Q: The target is a TerB family tellurite resistance protein from a Myxococcales bacterium.

Target sequence: MTDATQSSGGLTPEVIDVFARGLYHLANVDGIDAREERLIQEFLEETGSDLTLEALKGSAFSPVEAAMVLETSHIRRVFVKAAVAMVRADGVYSDAERHAIGELADAFDMSNAEFGDIEQEAARVSLD

Starting nanobody, numbered sequentially: EVQLVESGGGLVQAGGSLRLSCVASGIILRNSYLAWYRQPPGNERDWVATIISAFTDYADSVKGRFTVSRDNAKNTLYLQMNSLEPEDTATYYCWDNWNAIWGQGTLVTVSS

The predicted pose of the binder on its target:
Amino acid sequence: MTDATQSSGGLTPEVIDVFARGLYHLANVDGIDAREERLIQEFLEETGSDLTLEALKGSAFSPVEAAMVLETSHIRRVFVKAAVAMVRADGVYSDAERHAIGELADAFDMSNAEFGDIEQEAARVSLD
Amino acid sequence: EVQLVESGGGLVQAGGSLRLSCVASGIILRNSYLAWYRQPPGNERDWVATIISAFTDYADSVKGRFTVSRDNAKNTLYLQMNSLEPEDTATYYCWDNWNAIWGQGTLVTVSS
Repeated sequence: MTDATQSSGGLTPEVIDVFARGLYHLANVDGIDAREERLIQEFLEETGSDLTLEALKGSAFSPVEAAMVLETSHIRRVFVKAAVAMVRADGVYSDAERHAIGELADAFDMSNAEFGDIEQEAARVSLD
Repeated sequence: EVQLVESGGGLVQAGGSLRLSCVASGIILRNSYLAWYRQPPGNERDWVATIISAFTDYADSVKGRFTVSRDNAKNTLYLQMNSLEPEDTATYYCWDNWNAIWGQGTLVTVSS
């Protein structure tokens, strides 16, 4: 079933919440820095979220829960790509960060080949 | 009332470029998940590109050739299409997932 006309996964408050919590917790695997915090703050502002960075610090994140909220392959792909691009923003892409994002990719039923492709694409993203 | 209106389609030779526009009314694009889809003649709509905040992604068939962007001041979504191929011939639609609405479409024809 090719279902382009019934695509879901818009920026509902629930989706925005999962994005923000996920980006924060993935960036914080090795300790979040000021640039990563700024990128997340900009995401919250652009999407109109009422969430704060303090709320994100106290929040939890589960790849399985994210998979239940992010239902389409398109939004799952965008999220994994965004996570890799953000954690690479300081020039360091640690094994711990890659492992954490890899667990997210597994929860999304992404193959290792697809995840590798996304990592290459994300290396070329500018988040300035 | 939420409304999406595409424009910028037309006839172009292979290797050429076009920029499509999608103007939104009744919503603020900054707060929406927006995407471009295309429907080749006699086929289903295929996903082309997505933009969420600063984050973008593209179908394999258009990577490196198409760029999606947003102008919040004009409440407009764009699709810059470069190095067009005959296989890119389709009606292009913008899609707002938040409100589950489509635009009317704009036809792009790429001749060889």

A: All structures and effects on binding here are a model's predictions, presumably reasonable but not measured.

Q: Round 1 makes W95H and W98Y in the binder. W95 has no stable target contact, while W98, in CDR3, rests against target L11 and T12. What happens?

A: Predicted affinity increases, and both substitutions are kept. H95 makes no lasting contact either, but Y98 lies along target S8, G9 and G10. Binder residues 26 to 28 pick up target Q6 and S7, while binder N31 loses its hydrogen bond to target G48. Better engagement of the target's N-terminal stretch may explain the gain.

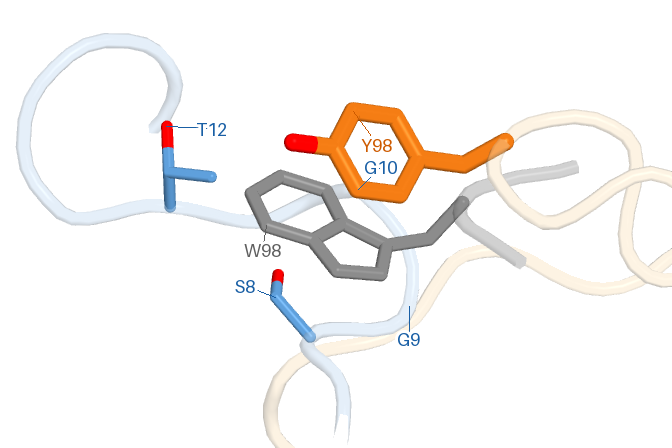
W98Y near target S8, G9, G10 and T12, with the old binder overlaid on the new pose, the old side chain gray, the new one orange and target residues blue. Here and below, any dashes link polar atoms that lie close in one sampled model; only those that persist from model to model count as bonds in the text.

Q: Round 2 tries G26R and F55L. G26 in CDR1 forms a backbone hydrogen bond with target S7, and F55 in CDR2 sits among target F19, L23, F43, A82 and L127.

A: Predicted affinity decreases sharply, and the model cannot place the binder reliably. Leucine may underfill that hydrophobic pocket, or arginine may disturb a backbone that needs glycine's flexibility.

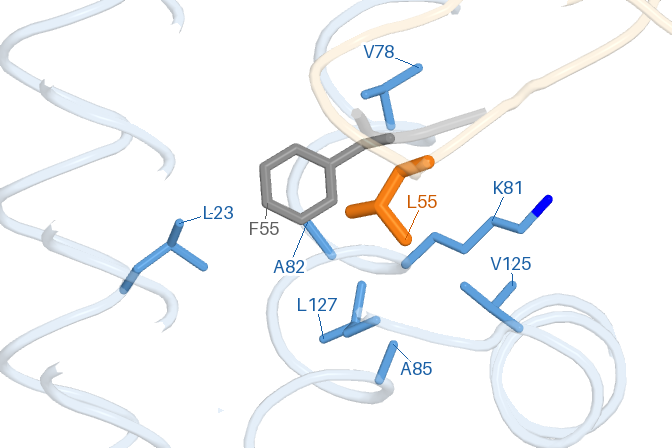
F55L with target L23, V78, A82 and L127.

Q: Round 3 brings Y33D and N99Y. Binder Y33 touches target G10 and I75 and hydrogen-bonds to T72 and the G9 backbone. Binder N99 bonds to the backbone of target S8.

A: There is a decrease in predicted affinity. Y99 keeps its bond and adds contact with target G9, but D33 retains only the backbone bond. A short, charged side chain is probably a poor neighbor for the target's nonpolar I75.

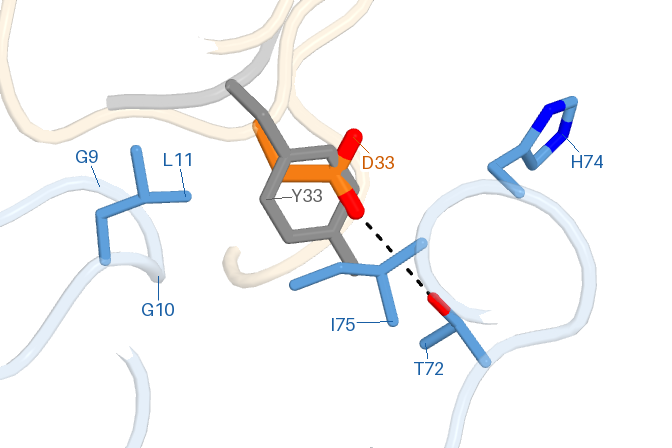
Y33D with target G9, G10, T72 and I75.

Q: What about I52L and S53A in round 4? In CDR2, I52 nestles against target L11, F19, I75 and V78, while S53 touches target F43 and hydrogen-bonds to E46.

A: Predicted affinity decreases greatly, with no dependable binding pose. Leucine is as hydrophobic as isoleucine but branches differently, so shape may matter here. Alanine also lacks serine's hydroxyl, and the two effects cannot be separated.

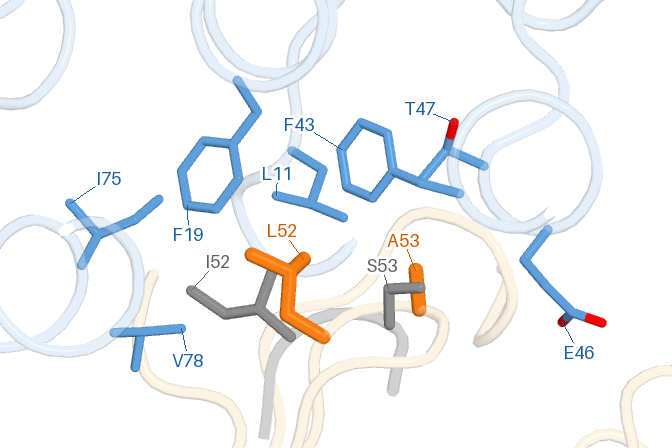
I52L and S53A with target L11, F19, F43, E46, I75 and V78.

Q: Round 5 combines I28V, D57N and Y98W. Binder I28 touches target Q6, and Y98 lies along target S8 to G10. D57 in CDR2 forms salt bridges with target R77 and K81, though it is also near target E121.

A: The result is a large decrease in predicted affinity, and the complex becomes uncertain. Removing the charge that pairs with the target's basic residues is a plausible cause, although the other substitutions may contribute.

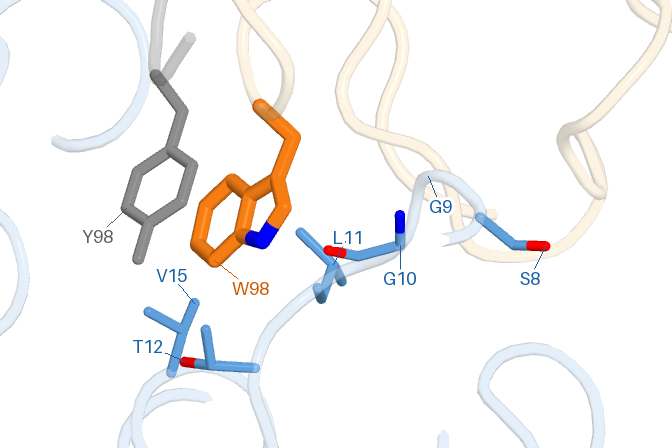
Y98W with target S8, G9, G10, L11 and T12.

Q: Round 6 makes N31A, Y33V and I52K. Binder N31 has backbone bonds to target G9 and L11, Y33 spans target G9, G10, T72 and I75, and I52 faces the hydrophobic patch around target F19 and V78.

A: Predicted affinity decreases steeply, and no trustworthy pose emerges. Lysine is my main suspect, since burying a charge among nonpolar side chains is costly.

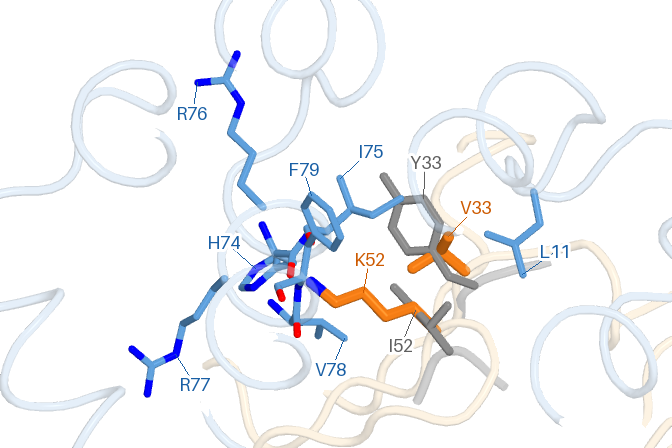
I52K and Y33V overlaid on the earlier pose, with target L11, I75, V78 and F79.

Q: In round 7 the substitutions are N31G, F55R and D57K. Binder N31 bonds to the backbone of target G9 and L11, F55 occupies the pocket by target F19, and D57 pairs with target R77 and K81.

A: This greatly decreases predicted affinity and leaves the binder's placement unresolved. Arginine would bring charge into a greasy pocket, and lysine would face positive neighbors. Either could be enough.

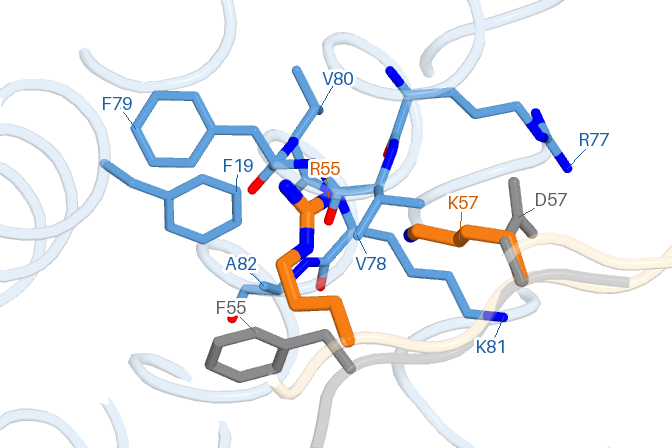
F55R and D57K overlaid on the earlier pose, with target F19, R77, K81 and A82.

Q: Round 8 tries N31R, S53G and A54Q. Binder N31 has its backbone bonds to target G9 and L11, S53 contacts target F43 and E46, and A54 only grazes E46.

A: Predicted affinity increases, making this the best design so far. R31 keeps the bond to target L11 and reaches the backbone of T47 and G48. G53 makes little contact, but Q54 lies against target E42 and F43 and hydrogen-bonds to the L39 backbone. The longer polar side chains seem to reach new partners, perhaps helped by glycine's flexibility, so the bond from serine is not essential here.

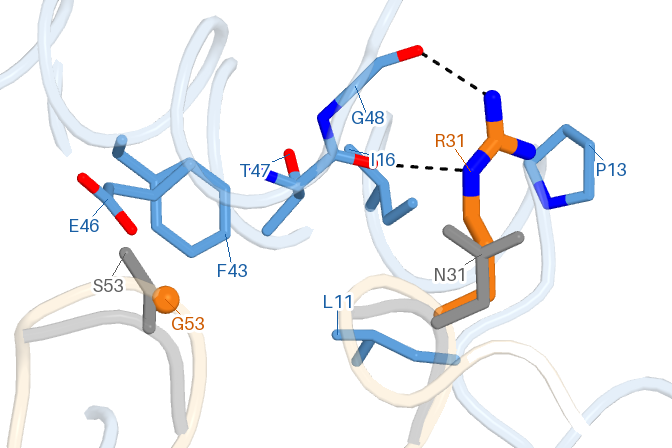
N31R and S53G with target L11, F43, E46, T47 and G48.

Q: Round 9 pairs Y33N with I52K. Binder Y33 now touches target G10, L11 and I75 and bonds to G9 and T72. Binder I52 still meets target L11, F19, I75 and V78.

A: Predicted affinity decreases heavily, without a credible pose. Both substitutions put polar groups against a largely nonpolar surface, which likely costs hydrophobic contact.

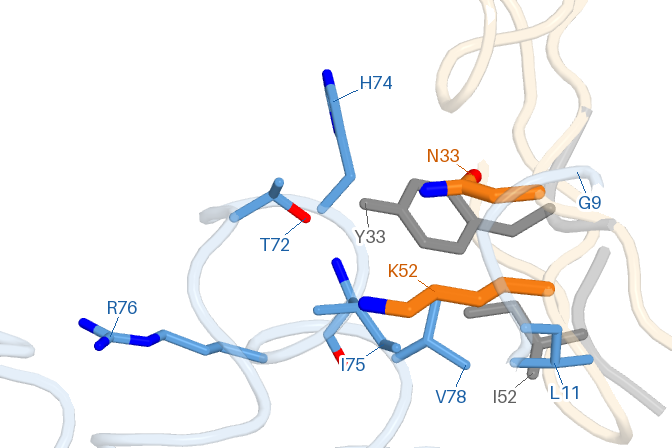
I52K and Y33N overlaid on the earlier pose, with target L11, T72, I75 and V78.

Q: Round 10 makes G53S and D57N. Binder G53 just brushes target F43, E46 and T47, and D57 holds its salt bridges to target R77 and K81.

A: A large decrease in predicted affinity follows. S53 touches target F43 without regaining its bond to E46, and binder Q54 loses target E42. N57 has only faint contacts, despite new bonds from CDR1 to the target's N-terminal stretch. The lost salt bridges are the likeliest cause, since a neutral amide cannot supply them.

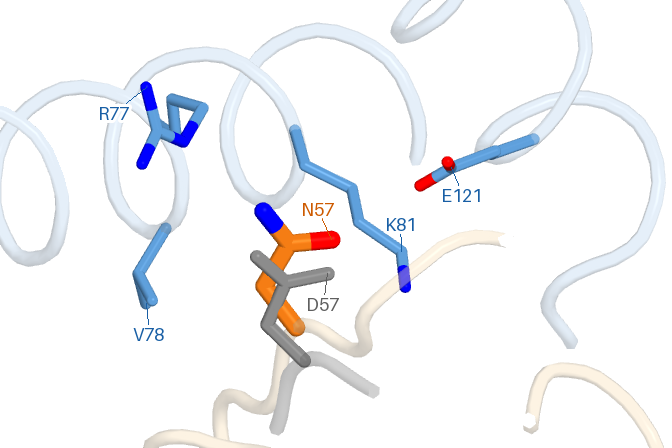
D57N with target R77, V78, K81 and E121.

Q: Round 11 introduces S32A and Q54P. Binder S32 touches target G9, while Q54 contacts target E42 and F43 and bonds to the L39 backbone.

A: Predicted affinity decreases substantially. A32 only skims target L11. P54 still meets target E42 and F43 but loses the hydrogen bond, and its rigid ring may also strain CDR2.

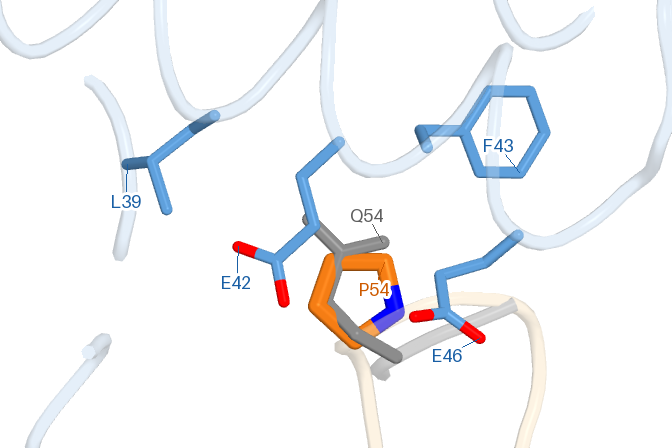
Q54P with target L39, E42, F43 and E46.

Q: Round 12 tests R30G with F55L. R30 in CDR1 leans on target T47 and G48, and F55 fills the pocket lined by target F19, L23, F43, A82 and L127.

A: Here predicted affinity decreases. G30 makes only slight contact. L55 stays in the pocket and touches target V78, but no longer reaches L23 or L127. Leucine appears too small to replace the ring fully, though the loss of arginine may also count.

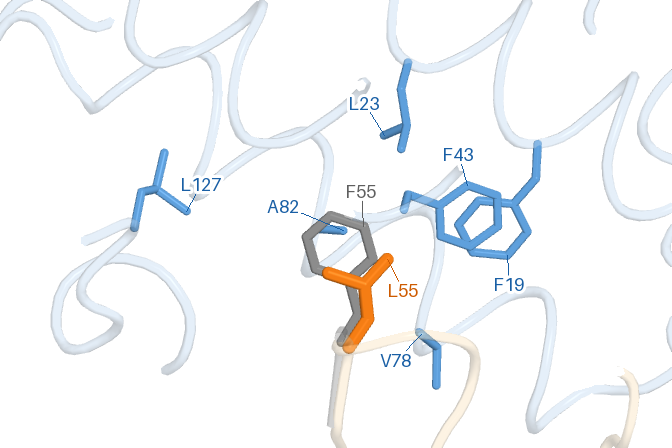
F55L with target F19, L23, F43, V78, A82 and L127.

Q: Round 13 combines R31D, F55M and N99L. Binder R31 bonds to the backbone of target L11, T47 and G48, F55 sits in its pocket, and N99 hardly meets target S7 and G9.

A: Predicted affinity decreases sharply, and the model settles on no reliable arrangement. An aspartate side chain cannot donate hydrogen bonds as arginine does, and flexible methionine may fill the pocket less well than a flat ring.

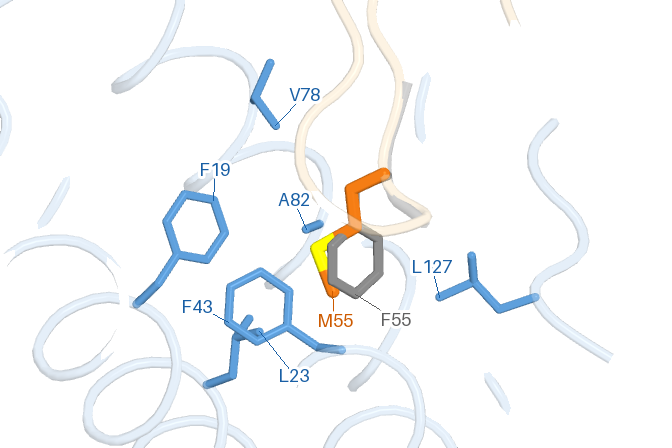
F55M with target F19, L23, F43, A82 and L127.

Q: Round 14 makes R30K, Q54N and D96L. Binder R30 rests on target T47 and G48, Q54 reaches target L39, E42 and F43, and D96 in CDR3 grazes target G9.

A: The decrease in predicted affinity is large. K30 keeps arginine's contacts and adds target E46, and L96 remains peripheral. N54 retains only target F43, so asparagine may simply be too short. The contacts would not reveal any harm L96 does to the binder's own loop.

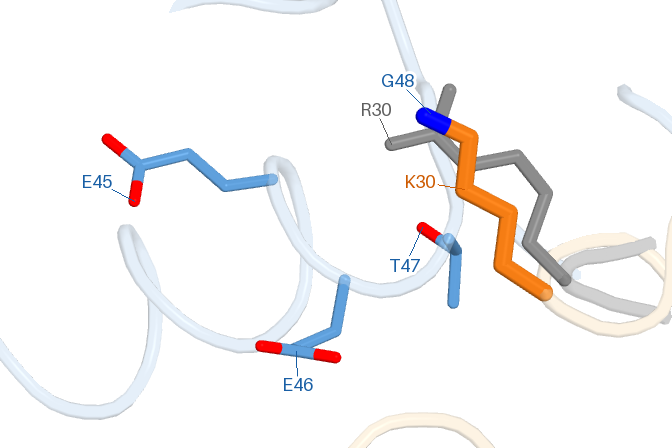
R30K with target E45, E46, T47 and G48.

Q: Round 15 tries R30N and Y33I. Binder R30 touches target T47 and G48, while Y33 contacts target G10, L11 and I75 and bonds to G9 and T72.

A: Predicted affinity increases, and both carry forward. The pose shifts: N30 lies against target E46 and T47 and bonds to the E46 backbone, while I33 meets target V15 and I75. Binder I52 trades target L11 and I75 for F43, and binder R31 loses its bond to target L11. Isoleucine probably suits this nonpolar surface, but neither substitution is tested alone.

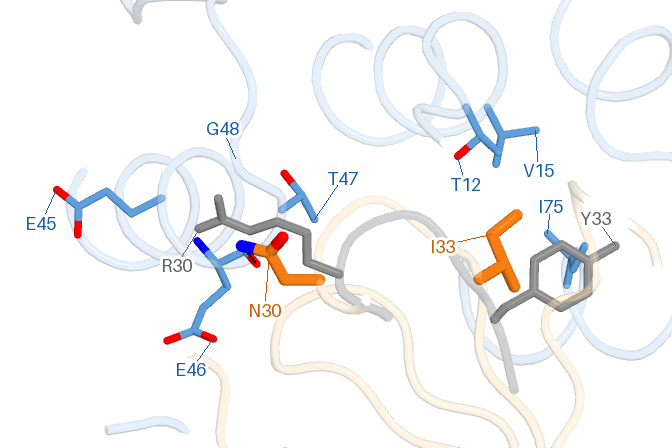
Y33I and R30N with target V15, E46, T47 and I75.

Q: Round 16 brings R31Y, G53D and Q54R. Binder R31 now bonds through its backbone to target T12, G53 sits lightly by target F43, E46 and T47, and Q54 contacts target L39, E42 and F43.

A: Predicted affinity decreases greatly. Y31 touches target T47 and G48, and R54 gains a salt bridge to target E42 and a bond to the L127 backbone. However, D53 lands near the like-charged target E46, binder I52 loses target F43, and binder F55 loses target F19. Repulsion and looser hydrophobic packing may outweigh the new bonds.

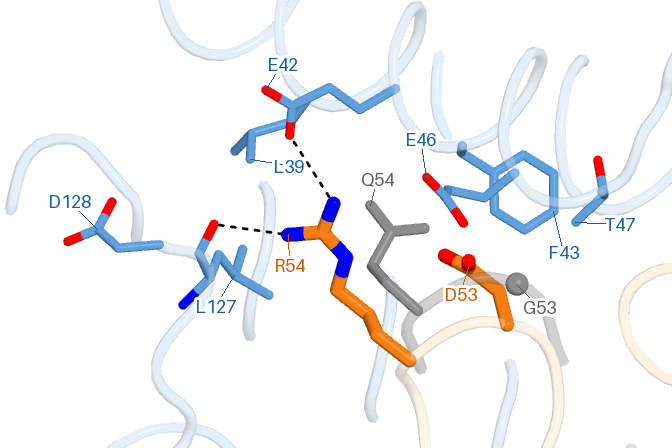
Q54R and G53D with target L39, E42, F43, E46 and L127.

Q: Which design is best overall?

A: The one from round 15, carrying R30N, N31R, Y33I, S53G, A54Q, W95H and W98Y. Its modelled interface is confident, and its predicted affinity is far above that of the start.

Final sequence: EVQLVESGGGLVQAGGSLRLSCVASGIILNRSILAWYRQPPGNERDWVATIIGQFTDYADSVKGRFTVSRDNAKNTLYLQMNSLEPEDTATYYCHDNYNAIWGQGTLVTVSS

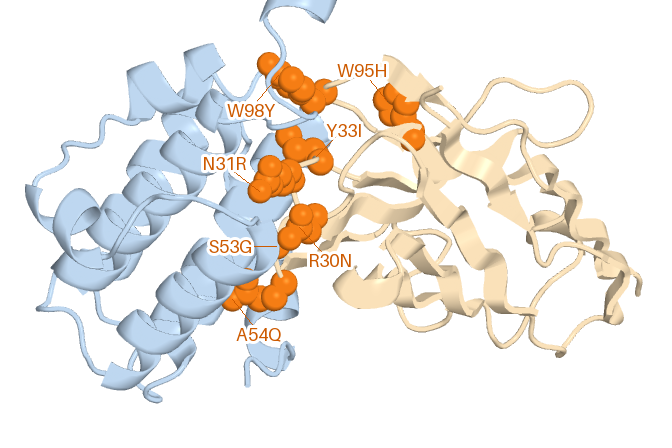
The final complex, with the target pale blue, the binder pale orange and side chains that differ from the start as orange spheres.

Q: What does this target want from a binder?

A: The predictions favor a hydrophobic center in CDR2: an aromatic F55 in the pocket of target F19, L23, F43, A82 and L127, and a branched I52 against target F19, F43 and V78. Binder I33 extends this surface to target V15 and I75.

Around it, they favor an acidic binder D57 facing target R77 and K81, a small G53, and a Q54 long enough to reach the target's L39 backbone. Binder N30 bonds to the backbone of target E46, while binder R31 and Y98 meet the target near T12. In the framework, W47 touches target H74, and K63 and R70 pair with target E121 and E46, though these are never varied.

Since substitutions always come in groups, each preference is an inference. The predictions argue against charge at binder positions 33, 52, 53 and 55, replacing the ring at 55, removing the negative charge at 57, and proline, asparagine or arginine in place of Q54.